Replacements in an antibody Fv modelled against a DUF1330 domain-containing protein

The target was a DUF1330 domain-containing protein from Actinomycetes.

Target sequence: MSAYMVIDIHPTDAEAMAEYAAGALPILERFGGRVVAFDPRPVPLEGEWSPTQVIIVEFADKDAVRAYLDSSDYRPWKAIRQSASLGRSVAVDGVPA

Starting Fv, numbered sequentially along each chain: VH: QVQLVQSGAEVKKPGESVKVSCKASGYTFTSSLIHWVRQAPGQGLEWMGWIFARTGVTQYNEKFKGRVTITADKSTSTAYMELSSLRSEDTAVYYCARGETSFRYWGQGTTVTVSS VL: DIQMTQSPSSLSASVGDRVTITCKASQNISSSLAWYQQKPGKAPKLLISSASSLQSGVPSRFSGSGSGTDFTLTISSLQPEDFATYFCQQYWSPPYTFGQGTKVEIK

Co-folded model of the target and the binder:
Amino acid sequence: MSAYMVIDIHPTDAEAMAEYAAGALPILERFGGRVVAFDPRPVPLEGEWSPTQVIIVEFADKDAVRAYLDSSDYRPWKAIRQSASLGRSVAVDGVPA
Amino acid sequence: QVQLVQSGAEVKKPGESVKVSCKASGYTFTSSLIHWVRQAPGQGLEWMGWIFARTGVTQYNEKFKGRVTITADKSTSTAYMELSSLRSEDTAVYYCARGETSFRYWGQGTTVTVSS
Amino acid sequence: DIQMTQSPSSLSASVGDRVTITCKASQNISSSLAWYQQKPGKAPKLLISSASSLQSGVPSRFSGSGSGTDFTLTISSLQPEDFATYFCQQYWSPPYTFGQGTKVEIK
């Protein structure tokens, strides 16, 4: 049904991240994104992965994820996020119901 | 205590440029946005754009794109708005403002009068 | 651009009256709506954000409601210091736009 953007992010400036969140959330919603998980304390299960914060956002498909991330409206907010955090993200396809 | 203190009033002729300053104090300048908003006499408010001081990244209202330049000087905690090719309809009070999504803190305003 | 239309453009009311100002967005803005008060010669003062969240230090006689396209600012019992112009502002999508203002005059 969907695609999921999985975000492993470590904020380094909480005030700047609050500015980012306020500006970016309406844009994410306009591109059909829906936050389905927001966990500032994820539990490591195995491997060498100990994220400090994980966010999962549902989109209609991977093309919608790319459209959001590449949008002109999002671009200046992306610059703020990148200056105020360390992180990585991927998009994955959901399993059909 | 958050303060935004703006430069003094300006009188300009059509075709000239104006540069208004906004000195910030009481918060971490490089972690926050500064917005610029103007108000023509007896009129409503019009958002012009914002800058993020750490990186210099901006977003402009397309109405002003090409005429407005917003900058920041981290060493003095000061934001600037420069409006070029001035017209009489640019006569307004220009405000700088701070806030995450809505503008909680405002400068005192700078009156710019454009007359021939 | 999202157009914000306020009603009425002006009104006159007596101290103690209940005053209602409406703001209509040209498209759904969810709850990304703020209300400001502005007195002559002064910068705007933020009263309400997120359509209904009263800012610290703002008297409780001010309240906001609505979501989507239709929003309301209410002053439950008008005081002499409330004569001012009131603006709504959307922050859903740039450019962030304001209503044209509602001037509240006290009889």

All structures and outcomes were computed, and none was tested by experiment.

The first candidate carried VH L33Y + R54K + T55S + G99Q. L33 had packed against target E19 and W77, with a backbone hydrogen bond to E19, while R54 bonded to target D13 and S83. T55 and G99 only grazed the target. Predicted affinity was far lower than for the starting design. No reliable binding pose emerged, so the loss could not be traced to one replacement.

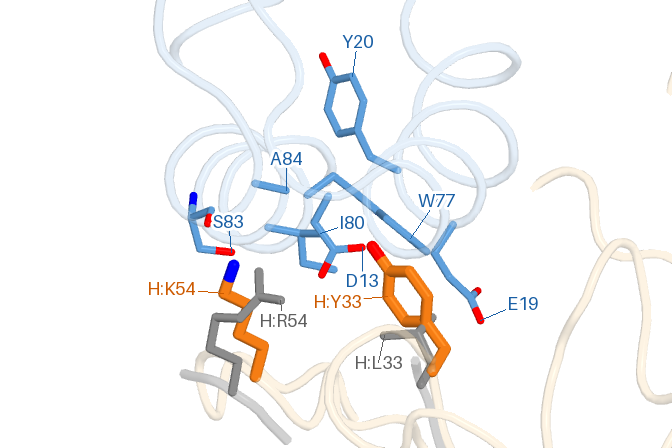
VH L33Y + R54K laid onto the earlier pose near target D13, E19, W77 and S83, with old side chains gray, new ones orange and target residues blue. These views use one predicted model apiece and draw its polar contacts as dashes; a bond that most other predictions lack is treated as absent in the text.

VH W50F + F52I changed two aromatic residues: W50 had rested on target P76, W77 and I80, and F52 on A16 and I80. This candidate ranked far below the starting design. Its placement was also uncertain, but the smaller side chains may have covered this hydrophobic patch poorly.

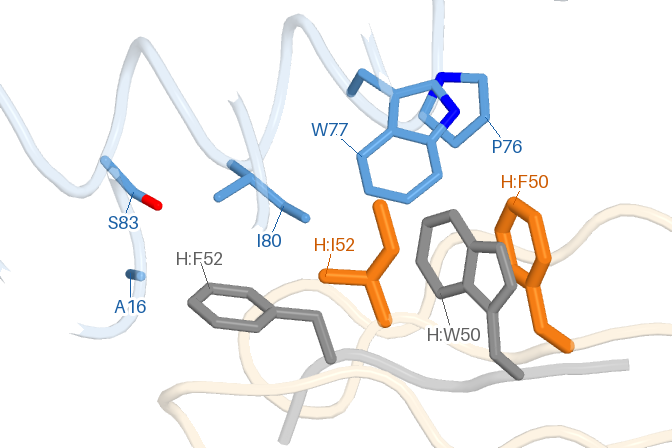
VH W50F + F52I near target A16, P76, W77 and I80.

VH T55I replaced a threonine that only brushed target S83. The predicted effect was positive, and the candidate became the running best. I55 packed against target A79 and S83, and nearby VH V57 reached I80. The larger, nonpolar side chain probably extended the hydrophobic contact along this helix.

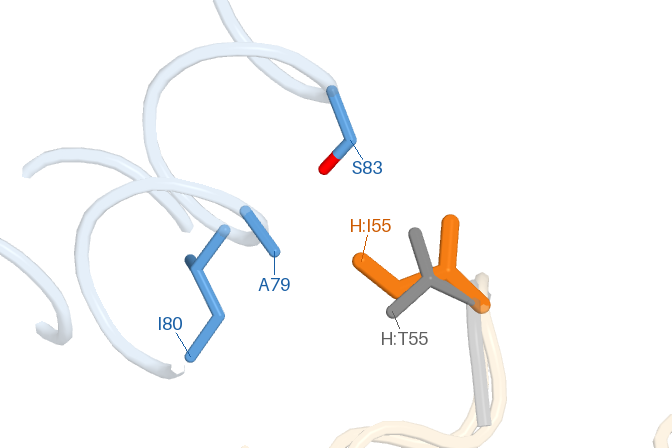
VH T55I beside target A79, I80 and S83.

VL S32H + Y91F altered two residues that had made marginal contact with target P26. The pair came out ahead in the prediction and was carried forward. H32 lay against target L25, P26 and E29 and hydrogen-bonded to E29, whereas F91 stayed marginal and VH E100 lost its packing on E19. A ring offering both surface and a hydrogen-bond donor seemed the likelier source of the gain, although it was not tested alone.

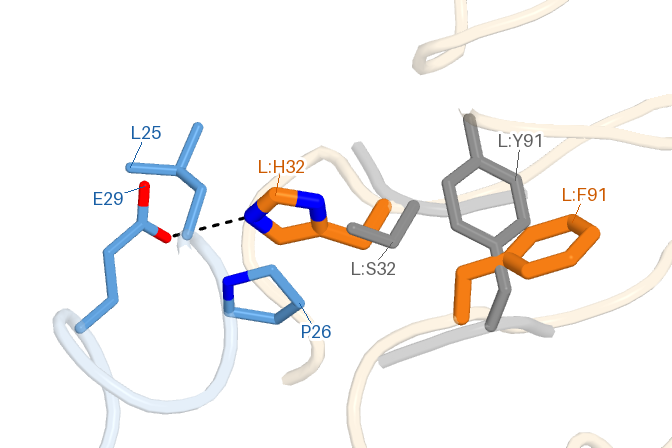
VL S32H + Y91F near target L25, P26 and E29.

VH S31R replaced a serine that hydrogen-bonded to target D13, touched E15 and shared a backbone hydrogen bond with A16. Predicted affinity was lower than for the running best. R31 formed salt bridges with D13 and E15, but the bond to A16 disappeared. Exposed charge pairs perhaps could not compensate for the close fit of a small residue.

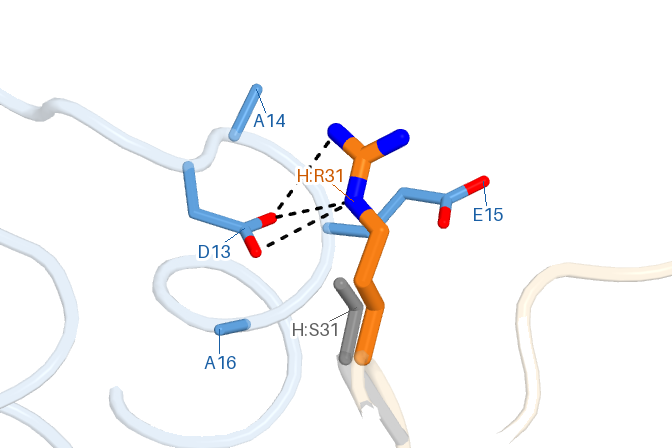
VH S31R beside target D13, E15 and A16.

The next candidate combined VH R54K + E100R + S102G with VL H32Y. R54 had bonded to target D13 and S83, and H32 had engaged L25, P26 and E29. E100 only skimmed A18, E19 and A22, and S102 had no stable contact. The combination ranked higher and became the running best. K54 kept the D13 salt bridge and the bond to the S83 backbone, Y32 retained P26 and E29, and R100 packed on A18 and A22. G102 made no lasting contact, and VH T101 loosened from A22. Removing a negative charge near target E19 may have helped, but no replacement was isolated.

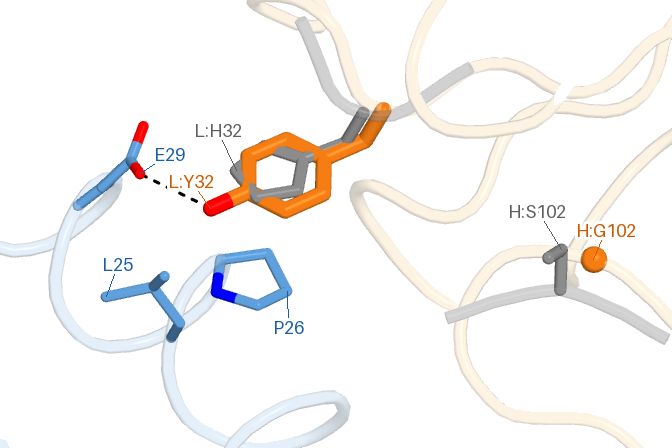
VL H32Y + VH S102G, shown with target L25, P26 and E29.

VH K54R + T101R + F103Y was paired with VL F91L. K54 had bonded to target D13 and S83, T101 and F91 grazed A22 and P26 respectively, and F103 had no persistent contact. The predicted effect was neutral, and the running best stood. R54 preserved both bonds and the other three remained peripheral, suggesting that either basic residue suited position 54.

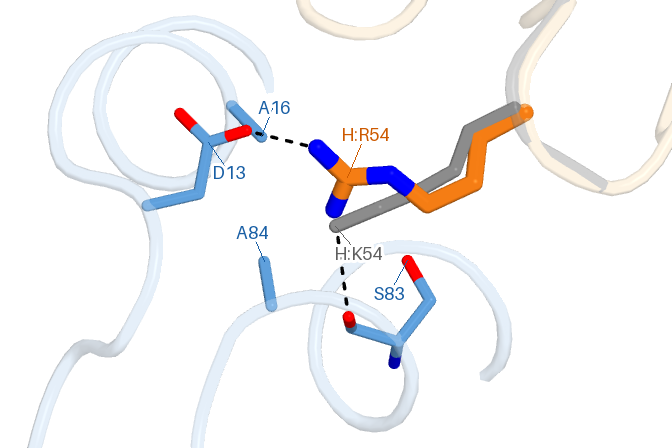
VH K54R near target D13 and S83.

In VH T58I + VL S93A, the threonine had lightly touched target P76 and the serine had packed against R30. The candidate ranked about level with the running best and was not kept. I58 made no stable contact, A93 only brushed R30, and VH V57 slipped off I80. These contacts apparently contributed little.

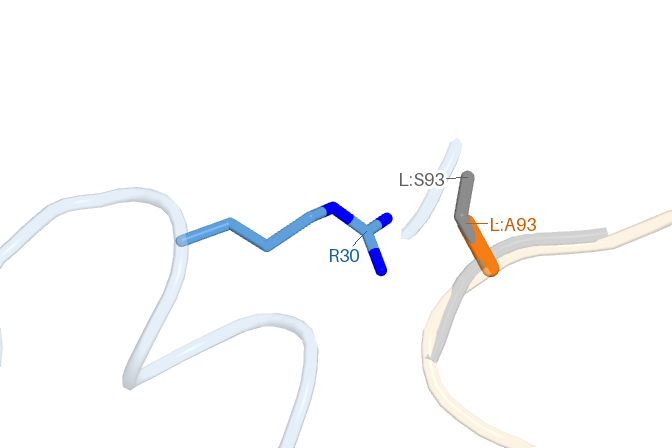
VL S93A beside target R30.

VH L33V + I34V + F103Y was combined with VL Y32H. L33 had engaged target E19 and W77, and Y32 had engaged P26 and E29, while I34 and F103 had no lasting contact. Predicted affinity was essentially unchanged, so the running best remained. V33 kept the packing without the backbone bond to E19, and H32 kept the E29 bond and added L25. VH S31 lost its bond to A16, but VH R100 paired with E19 and VL P94 reached D73. Gains and losses may have balanced.

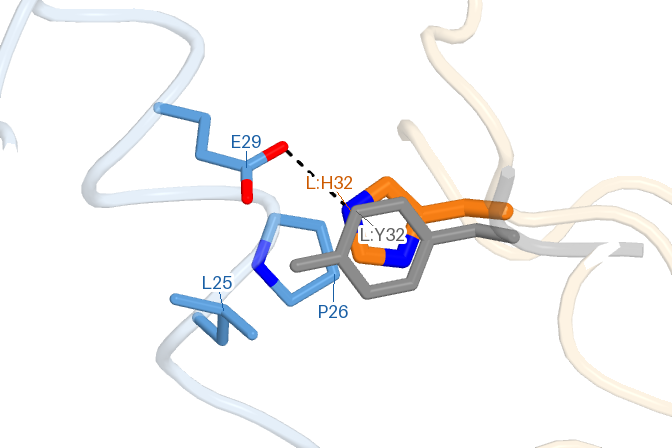
VL Y32H near target L25, P26 and E29.

VH S31L + VL Y32N replaced the serine bonded to target D13 and A16 and the tyrosine that covered P26 and bonded to E29. The pair came out far behind in the prediction. L31 touched D13 and E15 without hydrogen bonds, and N32 scarcely reached P26. The interface had lost polar anchors on both chains, which probably explained the drop, though their shares were unresolved.

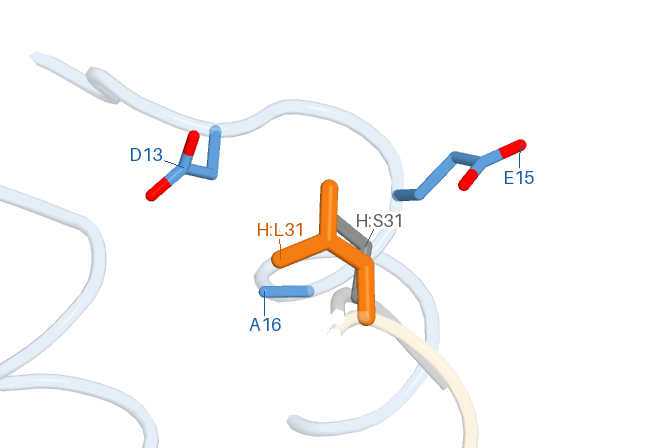
VH S31L beside target D13, E15 and A16.

VH T101Y was joined by VL Y32H + S53T + P94V. T101 had brushed target A22 and Y32 had contacted P26 and E29, whereas S53 and P94 had no consistent contact. The prediction placed this candidate about even with the running best, which was retained. Y101 packed on A22, and H32 again touched L25 and P26 and bonded to E29. Histidine and tyrosine appeared largely interchangeable at VL 32.

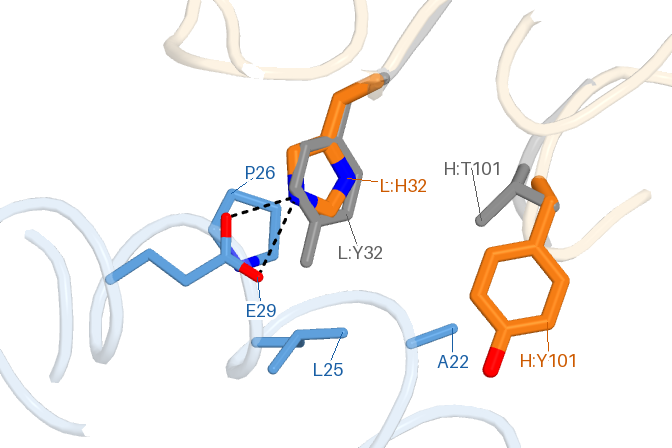
VH T101Y + VL Y32H near target A22, L25, P26 and E29.

VH F52Q + K54T + V57F + Q59R all fell in CDR-H2. F52 had packed on target A16 and I80, K54 had bonded to D13 and S83, and V57 had rested on P76 and I80. Q59 skimmed D73, P76 and W77. The predicted effect was strongly negative. Q52 lost A16, T54 lost stable contact altogether, F57 traded I80 for A79, and VH L33 lost its bond to E19. New contacts, including a salt bridge from R59 to D73, apparently could not offset the disruption.

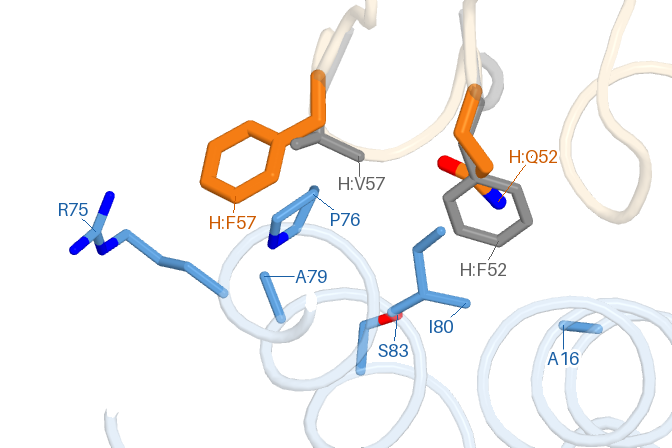
VH F52Q + V57F near target A16, P76, A79 and I80.

VH L33H + F52Y changed the leucine against target E19 and W77 and the phenylalanine against A16 and I80. The candidate ranked far lower than the running best. H33 bonded to E19 and touched W77 and I80, and Y52 kept the phenylalanine's partners. VH R100 gained a salt bridge to E19, but VH S31 lost its A16 bond and K54 its D13 bridge. These shifts did not clearly explain so large a drop; polar groups may have been costly in a largely nonpolar patch.

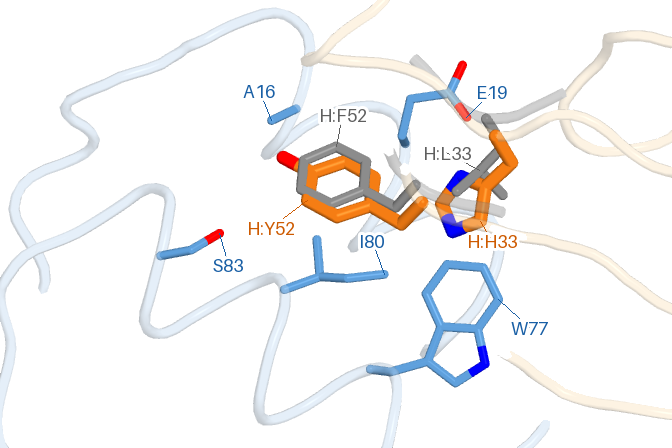
VH L33H + F52Y near target A16, E19, W77 and I80.

In VH S32R + L33R + I55F + T101M, L33 had contacted target E19 and W77, and I55 had contacted A79 and S83. S32 had grazed E15 and E19, and T101 had grazed A22. Predicted affinity fell. R33 and VH R100 formed salt bridges with E19, and F55 spread over A16, I80, S83 and A84, while R32 and M101 added little. However, VH S31 lost its bonds to D13 and A16, and K54 its bond to S83. The added bulk may have displaced these anchors.

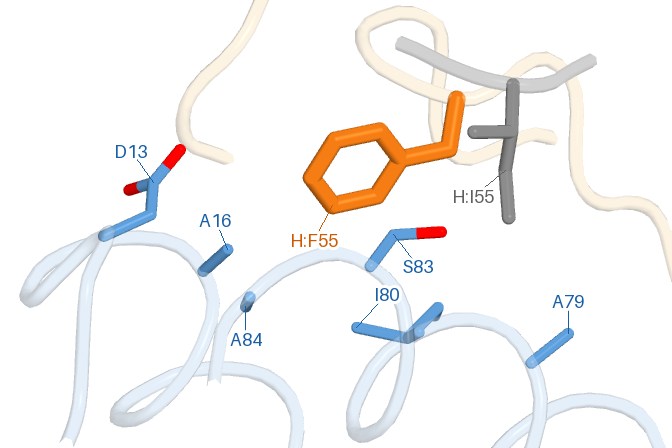
VH I55F near target A16, A79, I80, S83 and A84.

VH L33G + VL Y32F removed the side chain packed on target E19 and W77 and the hydroxyl bonded to E29. The candidate came out behind in the prediction. G33 kept only the backbone bond to E19, and F32 packed on L25, P26 and E29 without a hydrogen bond. VH W50 and V57 also lost contact with P76 and I80, respectively. Either an unfilled space at VH 33 or the missing donor could have been responsible.

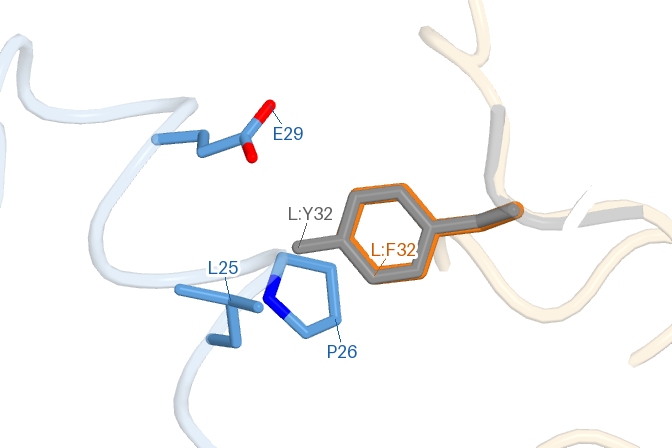
VL Y32F beside target L25, P26 and E29.

VH R100P replaced the arginine lying against target A18 and A22. The ranking hardly moved, and the running best was kept. P100 packed on E19, while VH K54 lost its D13 salt bridge and gained packing on S83. A positive charge at position 100 therefore seemed dispensable.

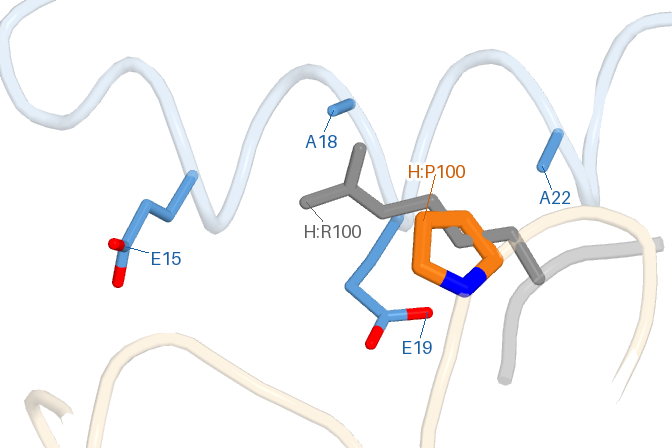
VH R100P near target A18, E19 and A22.

The best design overall carried VH R54K + T55I + E100R + S102G and VL S32Y + Y91F. It ranked far higher than the start in predicted affinity, with a confidently modelled interface.

Final Fv: VH: QVQLVQSGAEVKKPGESVKVSCKASGYTFTSSLIHWVRQAPGQGLEWMGWIFAKIGVTQYNEKFKGRVTITADKSTSTAYMELSSLRSEDTAVYYCARGRTGFRYWGQGTTVTVSS VL: DIQMTQSPSSLSASVGDRVTITCKASQNISSYLAWYQQKPGKAPKLLISSASSLQSGVPSRFSGSGSGTDFTLTISSLQPEDFATYFCQQFWSPPYTFGQGTKVEIK

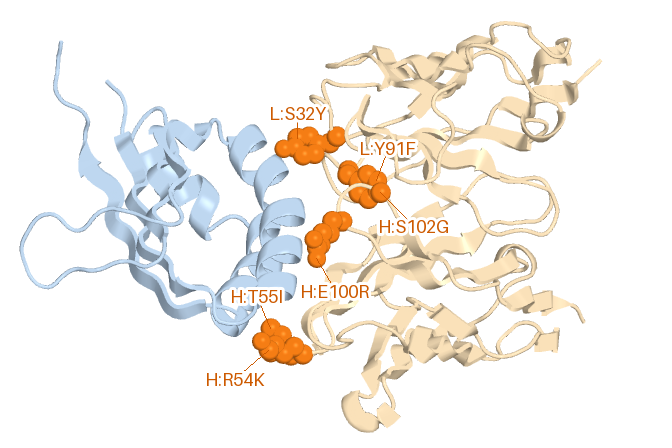
The final complex, with the target pale blue, the binder pale orange and side chains that differ from the start as orange spheres.

The predictions favored a nonpolar surface over target A16 and the P76 to S83 stretch, supplied by aromatic VH W50 and F52 and aliphatic I55 and V57. VH 33 suited leucine, or possibly valine, against target E19 and W77. Near target D13, they favored a small hydrogen-bonding serine at VH 31 and lysine or arginine at VH 54. Target P26 and E29 were best met by a hydrogen-bonding ring, tyrosine or histidine, at VL 32, alongside the unvaried VL W92, which also engaged R30. VH 100 accepted arginine or proline, and VH 101 and 103 appeared tolerant.

Candidates fared worse in the predictions when they enlarged VH 31, put a ring, charge or glycine at VH 33, replaced VH W50 or F52, or used asparagine or phenylalanine at VL 32, although most of this evidence came from combined replacements. Extra salt bridges to this acidic surface were not favored when they came at the expense of existing hydrogen bonds and packing.